# Engineering a Minibinder Against a B12-Binding Domain-Containing Protein

The target, a B12-binding domain-containing protein: MIMSKEKIKVITAKIGTDGHYRGIEAVTRALRDAGMEVIYLGAGRRVEEVVTAVIQEDADVLGLSFLCGGHMQAMRRVMARVKEENLGHVLVVVGGIIYDDEIPEMKELGVAEVFLPGTPLKQGVADYVSREVEKRRAFSEK

The starting 65-residue minibinder: SIVRRRLRNLLYAIRSKGNPSPEEIAKLVIKNSKRLPESITREALENVYPGDEEKQKEVFDLIFQ

Structure prediction before any mutation:
């Protein structure tokens, strides 16, 4: 599809005081290696800052990483803001230490996928993101 | 371009409602009006109601009255 040459634009970030940034930086690099435009906001972000960045950049994807807990409360707030701002077109993915019994609630909130530790960065994360964004772009063009 | 991304995002919202009424489409556009030039709205309405100038006008009038 000729129009599919537009780069996928991704915001990656860590919300709150979680300083475990090596995983999200590796994901950021893998997405860039896959040809995506990735803006990593860093750690210590507030929900409002992350949502504002998604809006200002017209991002296709929001990727959030959590290793120290607090993720369910943060994601409830993020997804409420996503709904409030009509950002349903944005692919929201979460990575890190998320317990199996939390995954159904994450997906009910509208998180598209949860990537647990050990997920292959290219085949499991980057390829998934590419396919899902392409699906959403195709859906818009019906 | 930012114009094409915003058109795509609006069409995603409209199509996510299944077969929305003109009133539902107008509400979606009004909710996004801070981010959408009028020309984007016209392009979206042509995409949703191709060749149906009466429905396009109906939705347009609901948005801009």
């Amino acid at each position: 599809m000729i129009m599919s040459k537009e780069k996928i634009k991704v915001i990656t970030a860590k919300i709150g005081t979680d300083g475990h940034y090596r995983g999200i930086e590796a994901v950021t690099r893998a997405l860039r290696d896959a040809g995506m435009e990735v803006i990593y906001l860093g750690a210590g972000r507030r929900v409002e800052e992350v949502v504002t960045a998604v809006i200002q950049e017209d991002a296709d994807v929001l990727g959030l990483s959590f290793l120290c807990g607090g993720h369910m409360q943060a994601m409830r707030r993020v997804m409420a803001r996503v709904k409030e701002e009509n950002l349903g077109h944005v692919l929201v993915v979460v990575g890190g230490i998320i317990y199996d019994d939390e995954i159904p609630e994450m997906k009910e909130l509208g998180v598209a996928e949860v990537f647990l530790p050990g997920t292959p960065l290219k085949q499991g994360v980057a390829d998934y993101v590419s396919r899902e964004v392409e699906k959403r772009r195709a859906f818009s063009e019906k | 371009s930012i114009v094409r991304r915003r058109l795509r995002n609006l069409l995603y919202a409209i199509r996510s409602k299944g077969n929305p009424s003109p009133e539902e489409i107008a509400k979606l556009v009004i909710k996004n009006s801070k981010r959408l030039p009028e020309s984007i709205t016209r392009e979206a309405l042509e995409n949703v109601y191709p060749g149906d100038e009466e429905k396009q006008k109906e939705v347009f009038d609901l948005i801009f009255q």

The site on the target comprised an acidic patch (Glu6, Asp58, Asp60), a helix end and loop (Glu84 to His89), and the C-terminal segment (Arg136 to Lys142). The binder's first helix reached all three. All structures and outcomes here were computed, not measured in an assay.

Each mutant was made from, and compared with, the best binder so far, called the reference.

## The first helix and its neighbors

The first mutant had arginine in place of Asn9, isoleucine in place of Asn32 and methionine in place of Asn47. Asn9 had hydrogen-bonded to target His89, while the other two grazed target Asn86 and Lys142, respectively. Predicted binding far surpassed that of the starting design, and this mutant became the reference.

Arg9 hydrogen-bonded to the target backbone at Glu85 and Asn86 and lay against target Leu87 and His89, a role suited to a long side chain tipped with donors. Ile32 rested on target Asn86, which binder Lys31 relinquished. Met47 met target Glu141, which also gained a salt bridge from binder Arg8. No single edit could be credited.

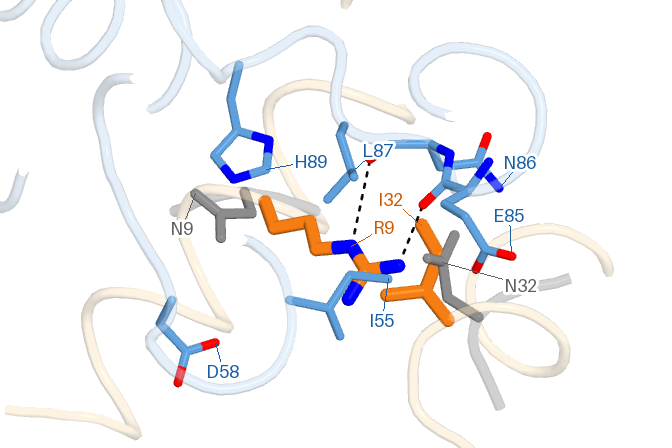
Arginine in place of Asn9 and isoleucine in place of Asn32 (old side chains gray, new orange), with target Glu85, Asn86 and His89 in blue. Here and below, any dashes link polar atoms that lie close in one sampled model; the text goes by what most predictions agree on, which may be fewer bonds.

Next came glutamate in place of Arg8 and glutamine in place of Tyr12. Arg8 had bridged target Glu6 and Glu141, and Tyr12 had nestled among target Gly88, His89, Arg136 and Phe139. The modelled mutant bound far less favorably than the reference. No reliable arrangement emerged, plausibly because one edit set an acid between acids and the other removed a broad ring.

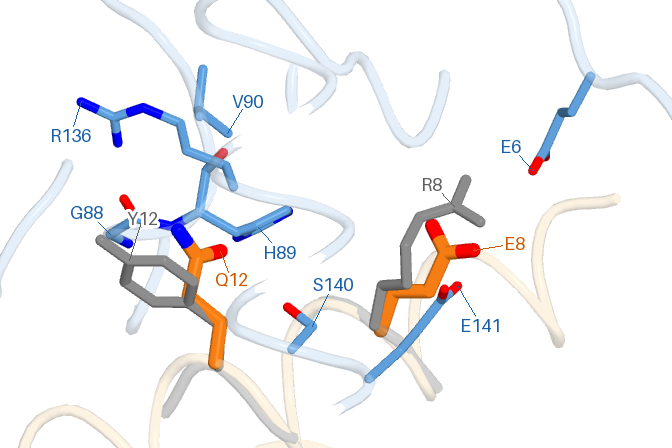
Glutamate in place of Arg8 and glutamine in place of Tyr12, overlaid on the reference pose near target Glu6, His89 and Glu141.

Another mutant carried isoleucine in place of Arg9, threonine in place of Leu11 and asparagine in place of Ala13. Arg9 had held the target loop, Leu11 had touched target Ser140, and Ala13 had skimmed target Asn86. Predicted affinity decreased sharply. The binder could not be placed with confidence; isoleucine's inability to donate side-chain hydrogen bonds may have contributed.

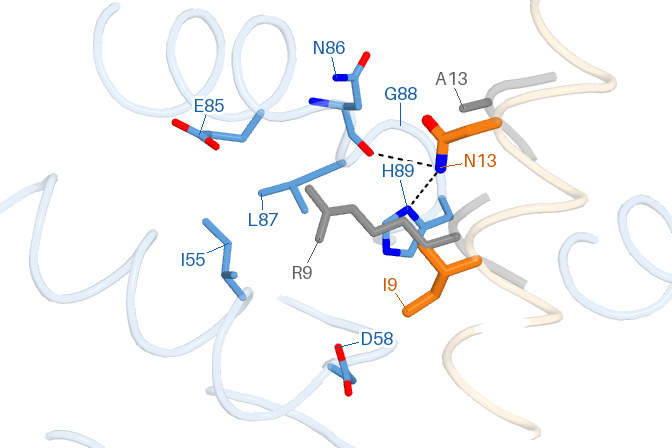
Isoleucine in place of Arg9 and asparagine in place of Ala13, with target Glu85, Asn86 and His89.

Histidine in place of Arg6, asparagine in place of Arg8 and serine in place of Arg9 altered the partners of target Asp58, Glu6 and Glu141, and of the loop. These edits left the computed hold far looser. The pose was uncertain, probably because shorter, largely neutral side chains lacked arginine's reach and charge.

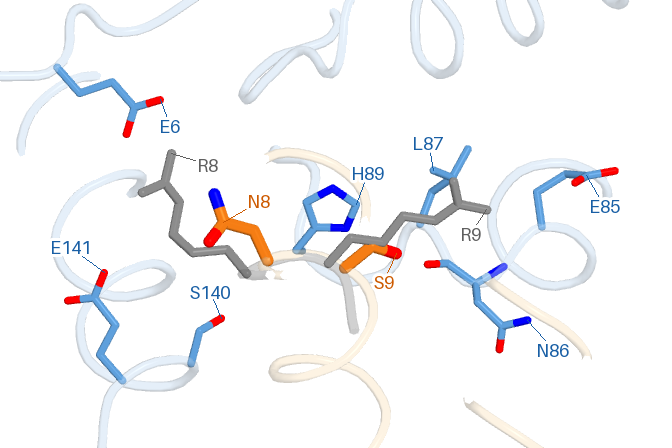
Asparagine in place of Arg8 and serine in place of Arg9, overlaid on the reference pose near target Glu6, Asn86 and Glu141.

Aspartate in place of Ser1 accompanied proline in place of Leu28 and glutamine in place of Ile32. The Ser1 backbone had hydrogen-bonded to target Glu6; Ile32 and, faintly, Leu28 had touched target Asn86. Affinity was expected to fall steeply. No dependable complex resulted: proline may have disrupted the second helix, or aspartate repelled target Glu6.

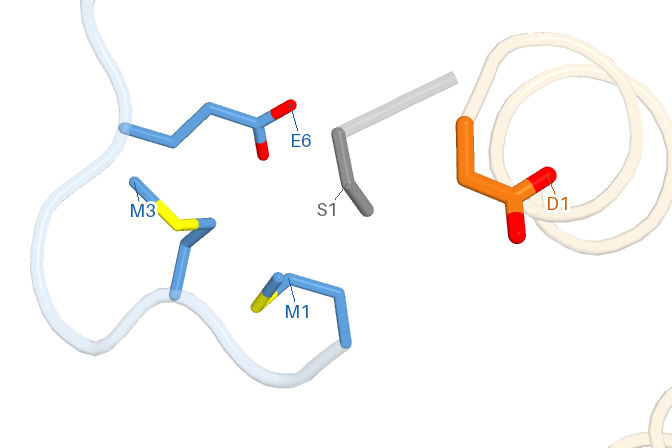
Aspartate in place of Ser1, overlaid on the reference pose near target Met1, Met3 and Glu6.

Aspartate in place of the loop-binding Arg9 was paired with alanine in place of Arg15, which had lain along target Phe139, Ser140 and Lys142. The predicted association was much weaker than the reference's. Contacts were unresolved, but neither new side chain could donate arginine's hydrogen bonds to the target backbone, a likely cost.

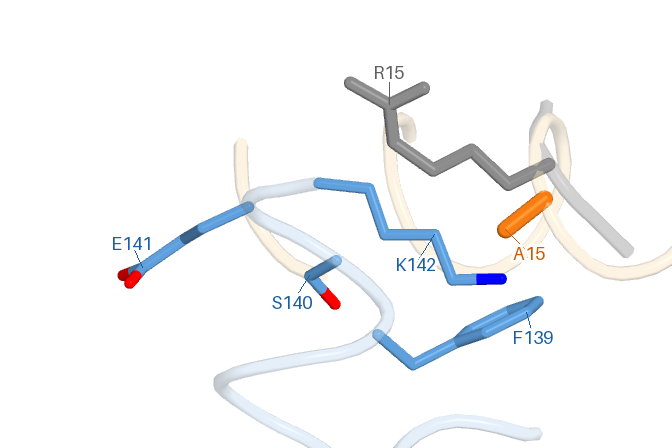
Alanine in place of Arg15, overlaid on the reference pose near target Phe139, Ser140 and Lys142.

The next mutant had tyrosine in place of both Ser1 and Arg5, and tryptophan in place of Arg15. Ser1 had contacted target Glu6, Arg5 had formed salt bridges with target Glu6 and Asp60, and Arg15 had held the target's C terminus. Computed binding trailed far behind the reference. No convincing pose appeared, suggesting that aromatic bulk substituted poorly for charge.

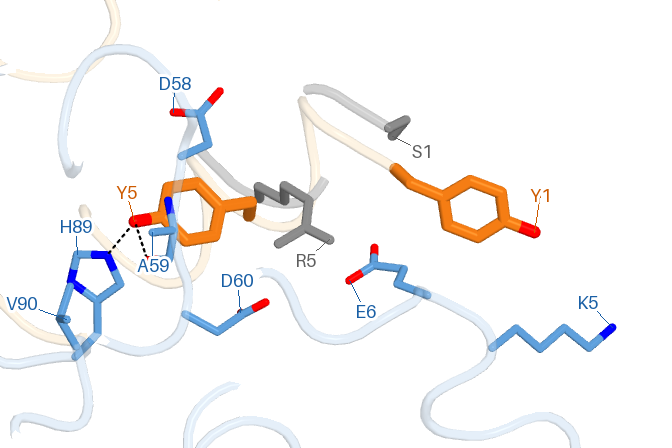
Tyrosine in place of Ser1 and Arg5, with target Glu6, Asp58 and Asp60.

Phenylalanine in place of Arg6 came with arginine in place of Tyr12 and methionine in place of Lys31. Arg6 had paired with target Asp58, Tyr12 had adjoined target Arg136, and Lys31 had brushed target Glu84 and Asn86. The modelled mutant bound much less favorably. Its placement was doubtful, perhaps reflecting a lost salt bridge and like charges meeting at target Arg136.

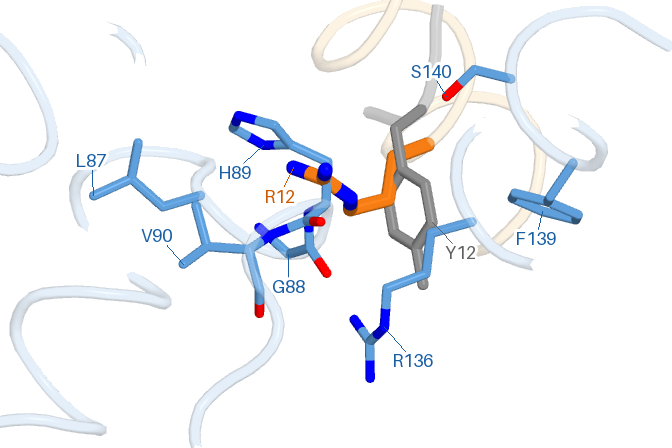
Arginine in place of Tyr12, overlaid on the reference pose near target His89, Arg136 and Phe139.

## The edges of the interface

Tyrosine in place of Arg6 and lysine in place of Met47 changed the partners of target Asp58 and Glu141, respectively. Predicted affinity decreased. Neither newcomer kept a stable contact, although lysine might have paired with glutamate. Binder Arg5, Arg8 and Arg9 also lost contacts, suggesting a less well seated first helix.

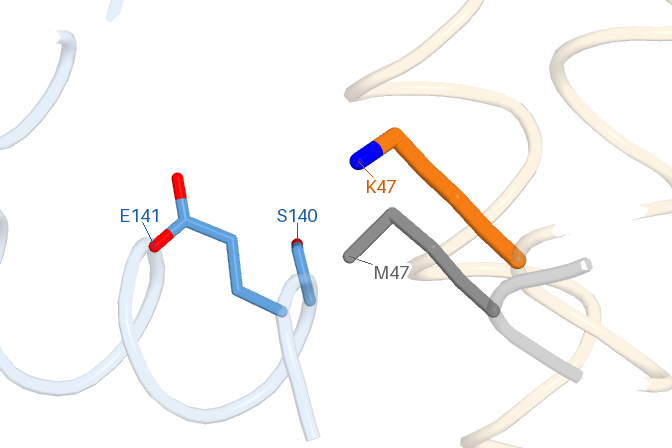
Lysine in place of Met47, with target Ser140 and Glu141.

Leucine in place of Lys17, on the first helix, and aspartate in place of Arg35, in a loop, altered residues without lasting target contacts. The edits left the computed hold tighter, and this mutant became the reference. Neither new residue engaged the target, but binder Lys31 gained hydrogen bonds to target Asn86 and the Glu84 backbone, while binder Ile32 lost its packing. Any benefit was presumably indirect.

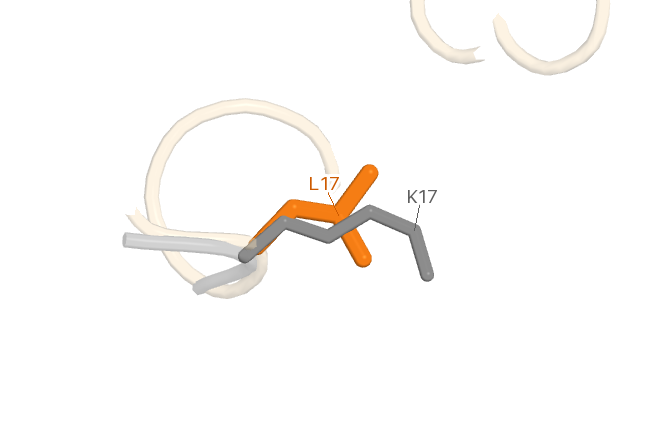
Leucine in place of Lys17, with no target residue close enough to draw.

## The face of the first helix

Isoleucine in place of Tyr12 and methionine in place of Arg15 changed two residues that had lain against target Phe139. Affinity was expected to drop greatly. The binder adopted a different pose, with Ile12 on target His20 and Met15 on target Pro117. Hydrophobicity alone apparently could not retain the original site.

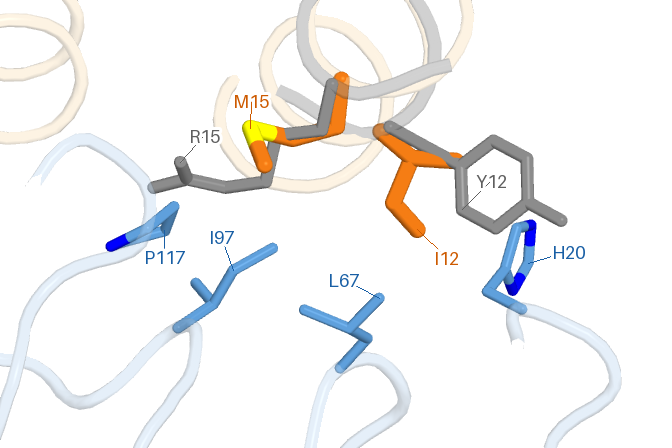
Isoleucine in place of Tyr12 and methionine in place of Arg15 near target His20 and Pro117, with the old binder overlaid on the new pose.

Lysine in place of Arg5 was combined with alanine in place of both Tyr12 and Lys31. The old residues had engaged the target's acidic patch, His89 and Asn86, respectively. The predicted association was far weaker, with no trustworthy pose. Lysine preserved the charge, so arginine's branched donors, the ring or the Lys31 hydrogen bonds probably mattered.

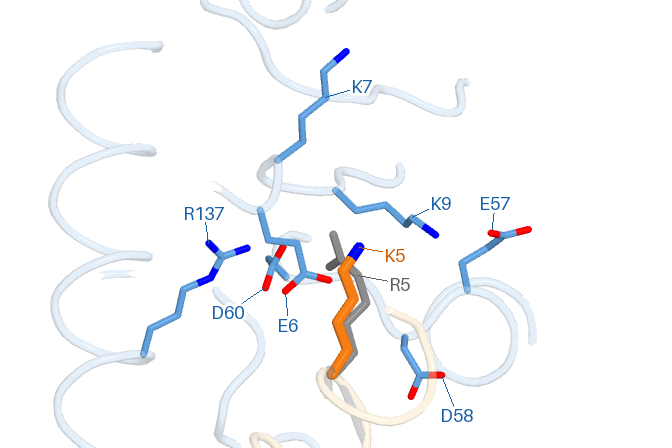
Lysine in place of Arg5, overlaid on the reference pose near target Glu6, Asp58 and Asp60.

Another mutant had proline in place of Arg5 and isoleucine in place of Arg6, both at the acidic patch, and lysine in place of Arg15, at the target's C terminus. Computed binding fell far short of the reference. Pro5 merely leaned on target Asp58, Ile6 found no regular partner, and Lys15 kept most of arginine's contacts. The lost salt bridges, perhaps with helix strain from proline, seemingly outweighed a new bridge from binder Arg9 to target Glu85.

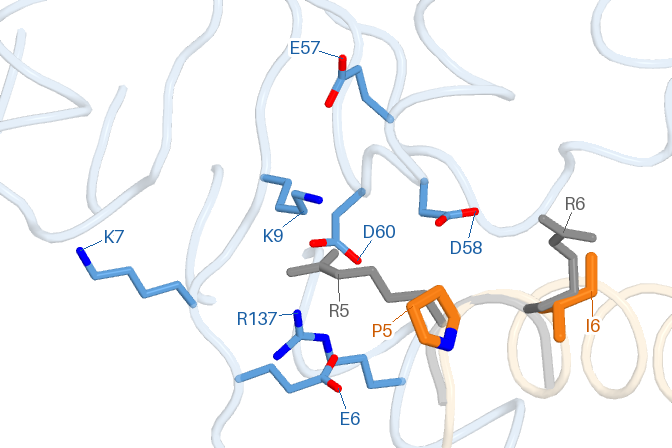
Proline in place of Arg5 and isoleucine in place of Arg6, with target Glu6, Asp58 and Asp60.

Arginine in place of Ile2, which had grazed target Asp58, joined glutamate in place of Arg5 and leucine in place of Arg15, partners of the target's acidic patch and C terminus. The modelled mutant bound far less favorably. Its contacts were indeterminate, but glutamate was probably repelled by the patch, and leucine offered no side-chain donors.

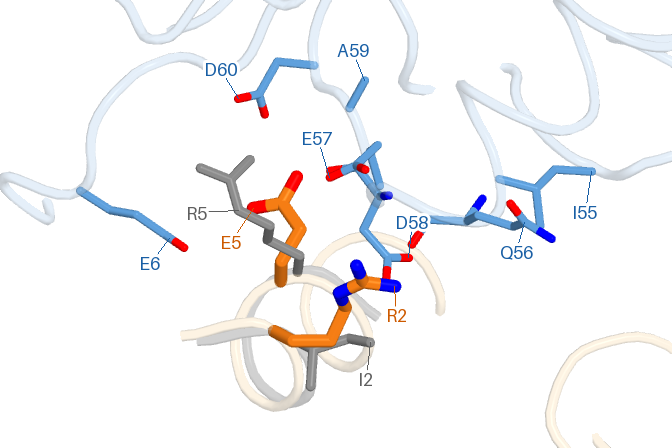
Glutamate in place of Arg5 and arginine in place of Ile2, overlaid on the reference pose near target Glu6, Asp58 and Asp60.

## The supporting helices and the aromatic contact

Lysine in place of Glu53 and alanine in place of Val59 altered fourth-helix residues that had no consistent target partner. Predicted affinity was roughly maintained, and the edits were not kept. Both positions stayed unengaged, and small contact shifts elsewhere apparently mattered little.

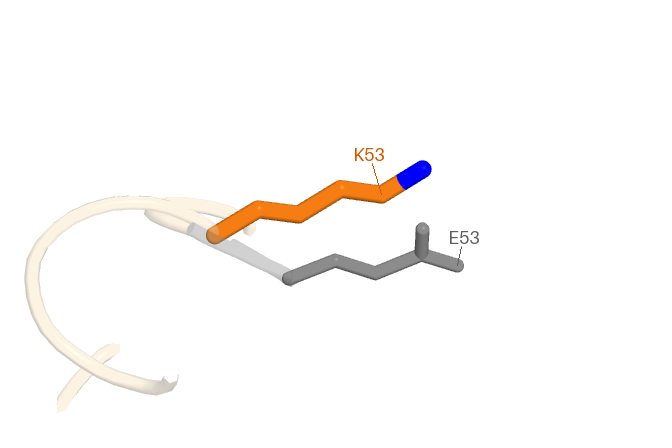
Lysine in place of Glu53, with no target residue close enough to draw.

Serine in place of Tyr12, which had spanned the target's loop and C-terminal segment, came with threonine in place of Leu28, which had skimmed target Asn86. The edits left the computed hold much looser, and the pose unsettled. A hydroxyl without the ring seemed insufficient, although threonine might also have disturbed the second helix.

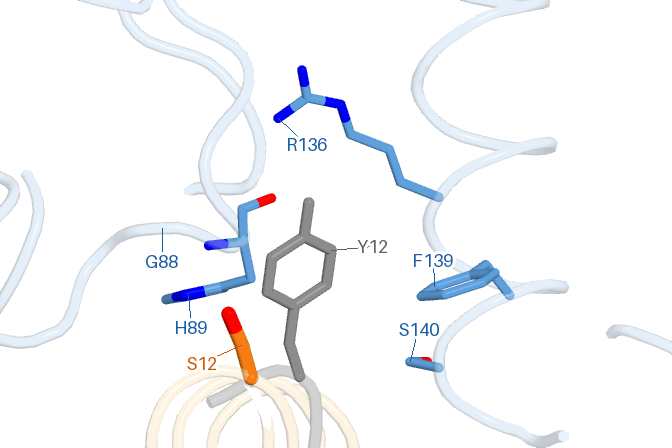
Serine in place of Tyr12, with target His89, Arg136 and Phe139.

Valine in place of Ile25 (second helix), glycine in place of Ser33 (a loop) and alanine in place of Val59 changed residues lacking persistent target contacts. Affinity was expected to increase, and this mutant became the reference. The new residues stayed off the interface, but binder Tyr12 gained a hydrogen bond to target Arg136, and binder Ile32 returned to target Asn86. The contacts did not reveal how the edits caused this.

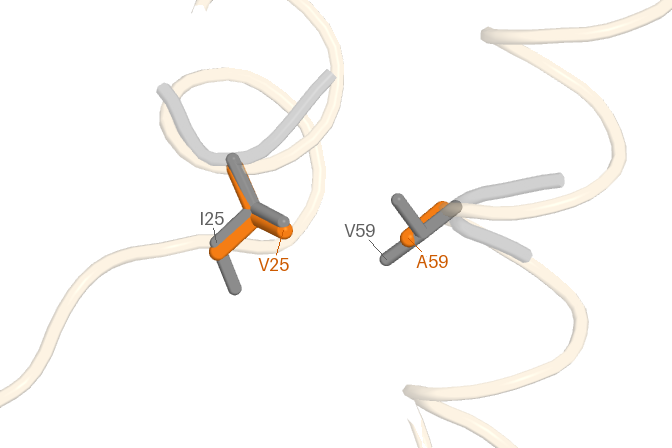
Valine in place of Ile25 and alanine in place of Val59, with no target residue close enough to draw.

## The whole interface

The best design, predicted to bind far better than the start, carried Arg9, Leu17, Val25, Ile32, Gly33, Asp35, Met47 and Ala59: SIVRRRLRRLLYAIRSLGNPSPEEVAKLVIKIGKDLPESITREALEMVYPGDEEKQKEAFDLIFQ

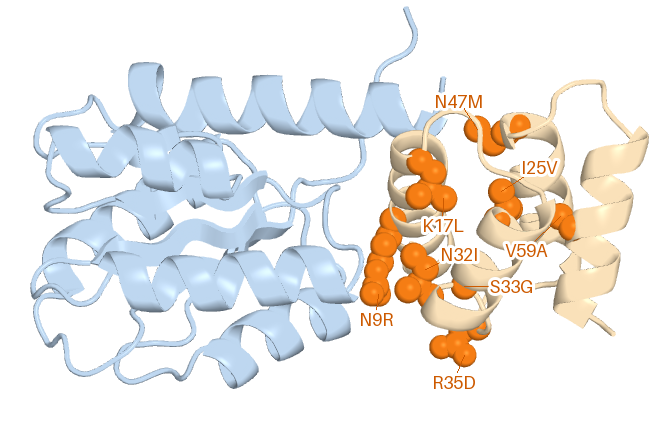
The final complex, with the target pale blue, the binder pale orange and side chains that differ from the start as orange spheres.

The predictions favored an arginine-rich first helix. Binder Arg5, Arg6 and Arg8 paired with the acidic patch, Arg4 and Arg8 reached target Glu141, and Arg9 and Arg15 donated hydrogen bonds to the target backbone. Tyrosine was preferred at binder position 12, between the target's loop and C-terminal segment. Around these, the binder's Lys31 supplied hydrogen bonds, and its Leu11, Ile32 and Met47 supplied nonpolar packing.

Because edits always came in groups, individual preferences remained inferences. Still, the predictions favored keeping this face and varying the residues behind it. They disfavored acidic, short or hydrophobic replacements for the interface arginines, loss of the Tyr12 ring, and proline within the helices.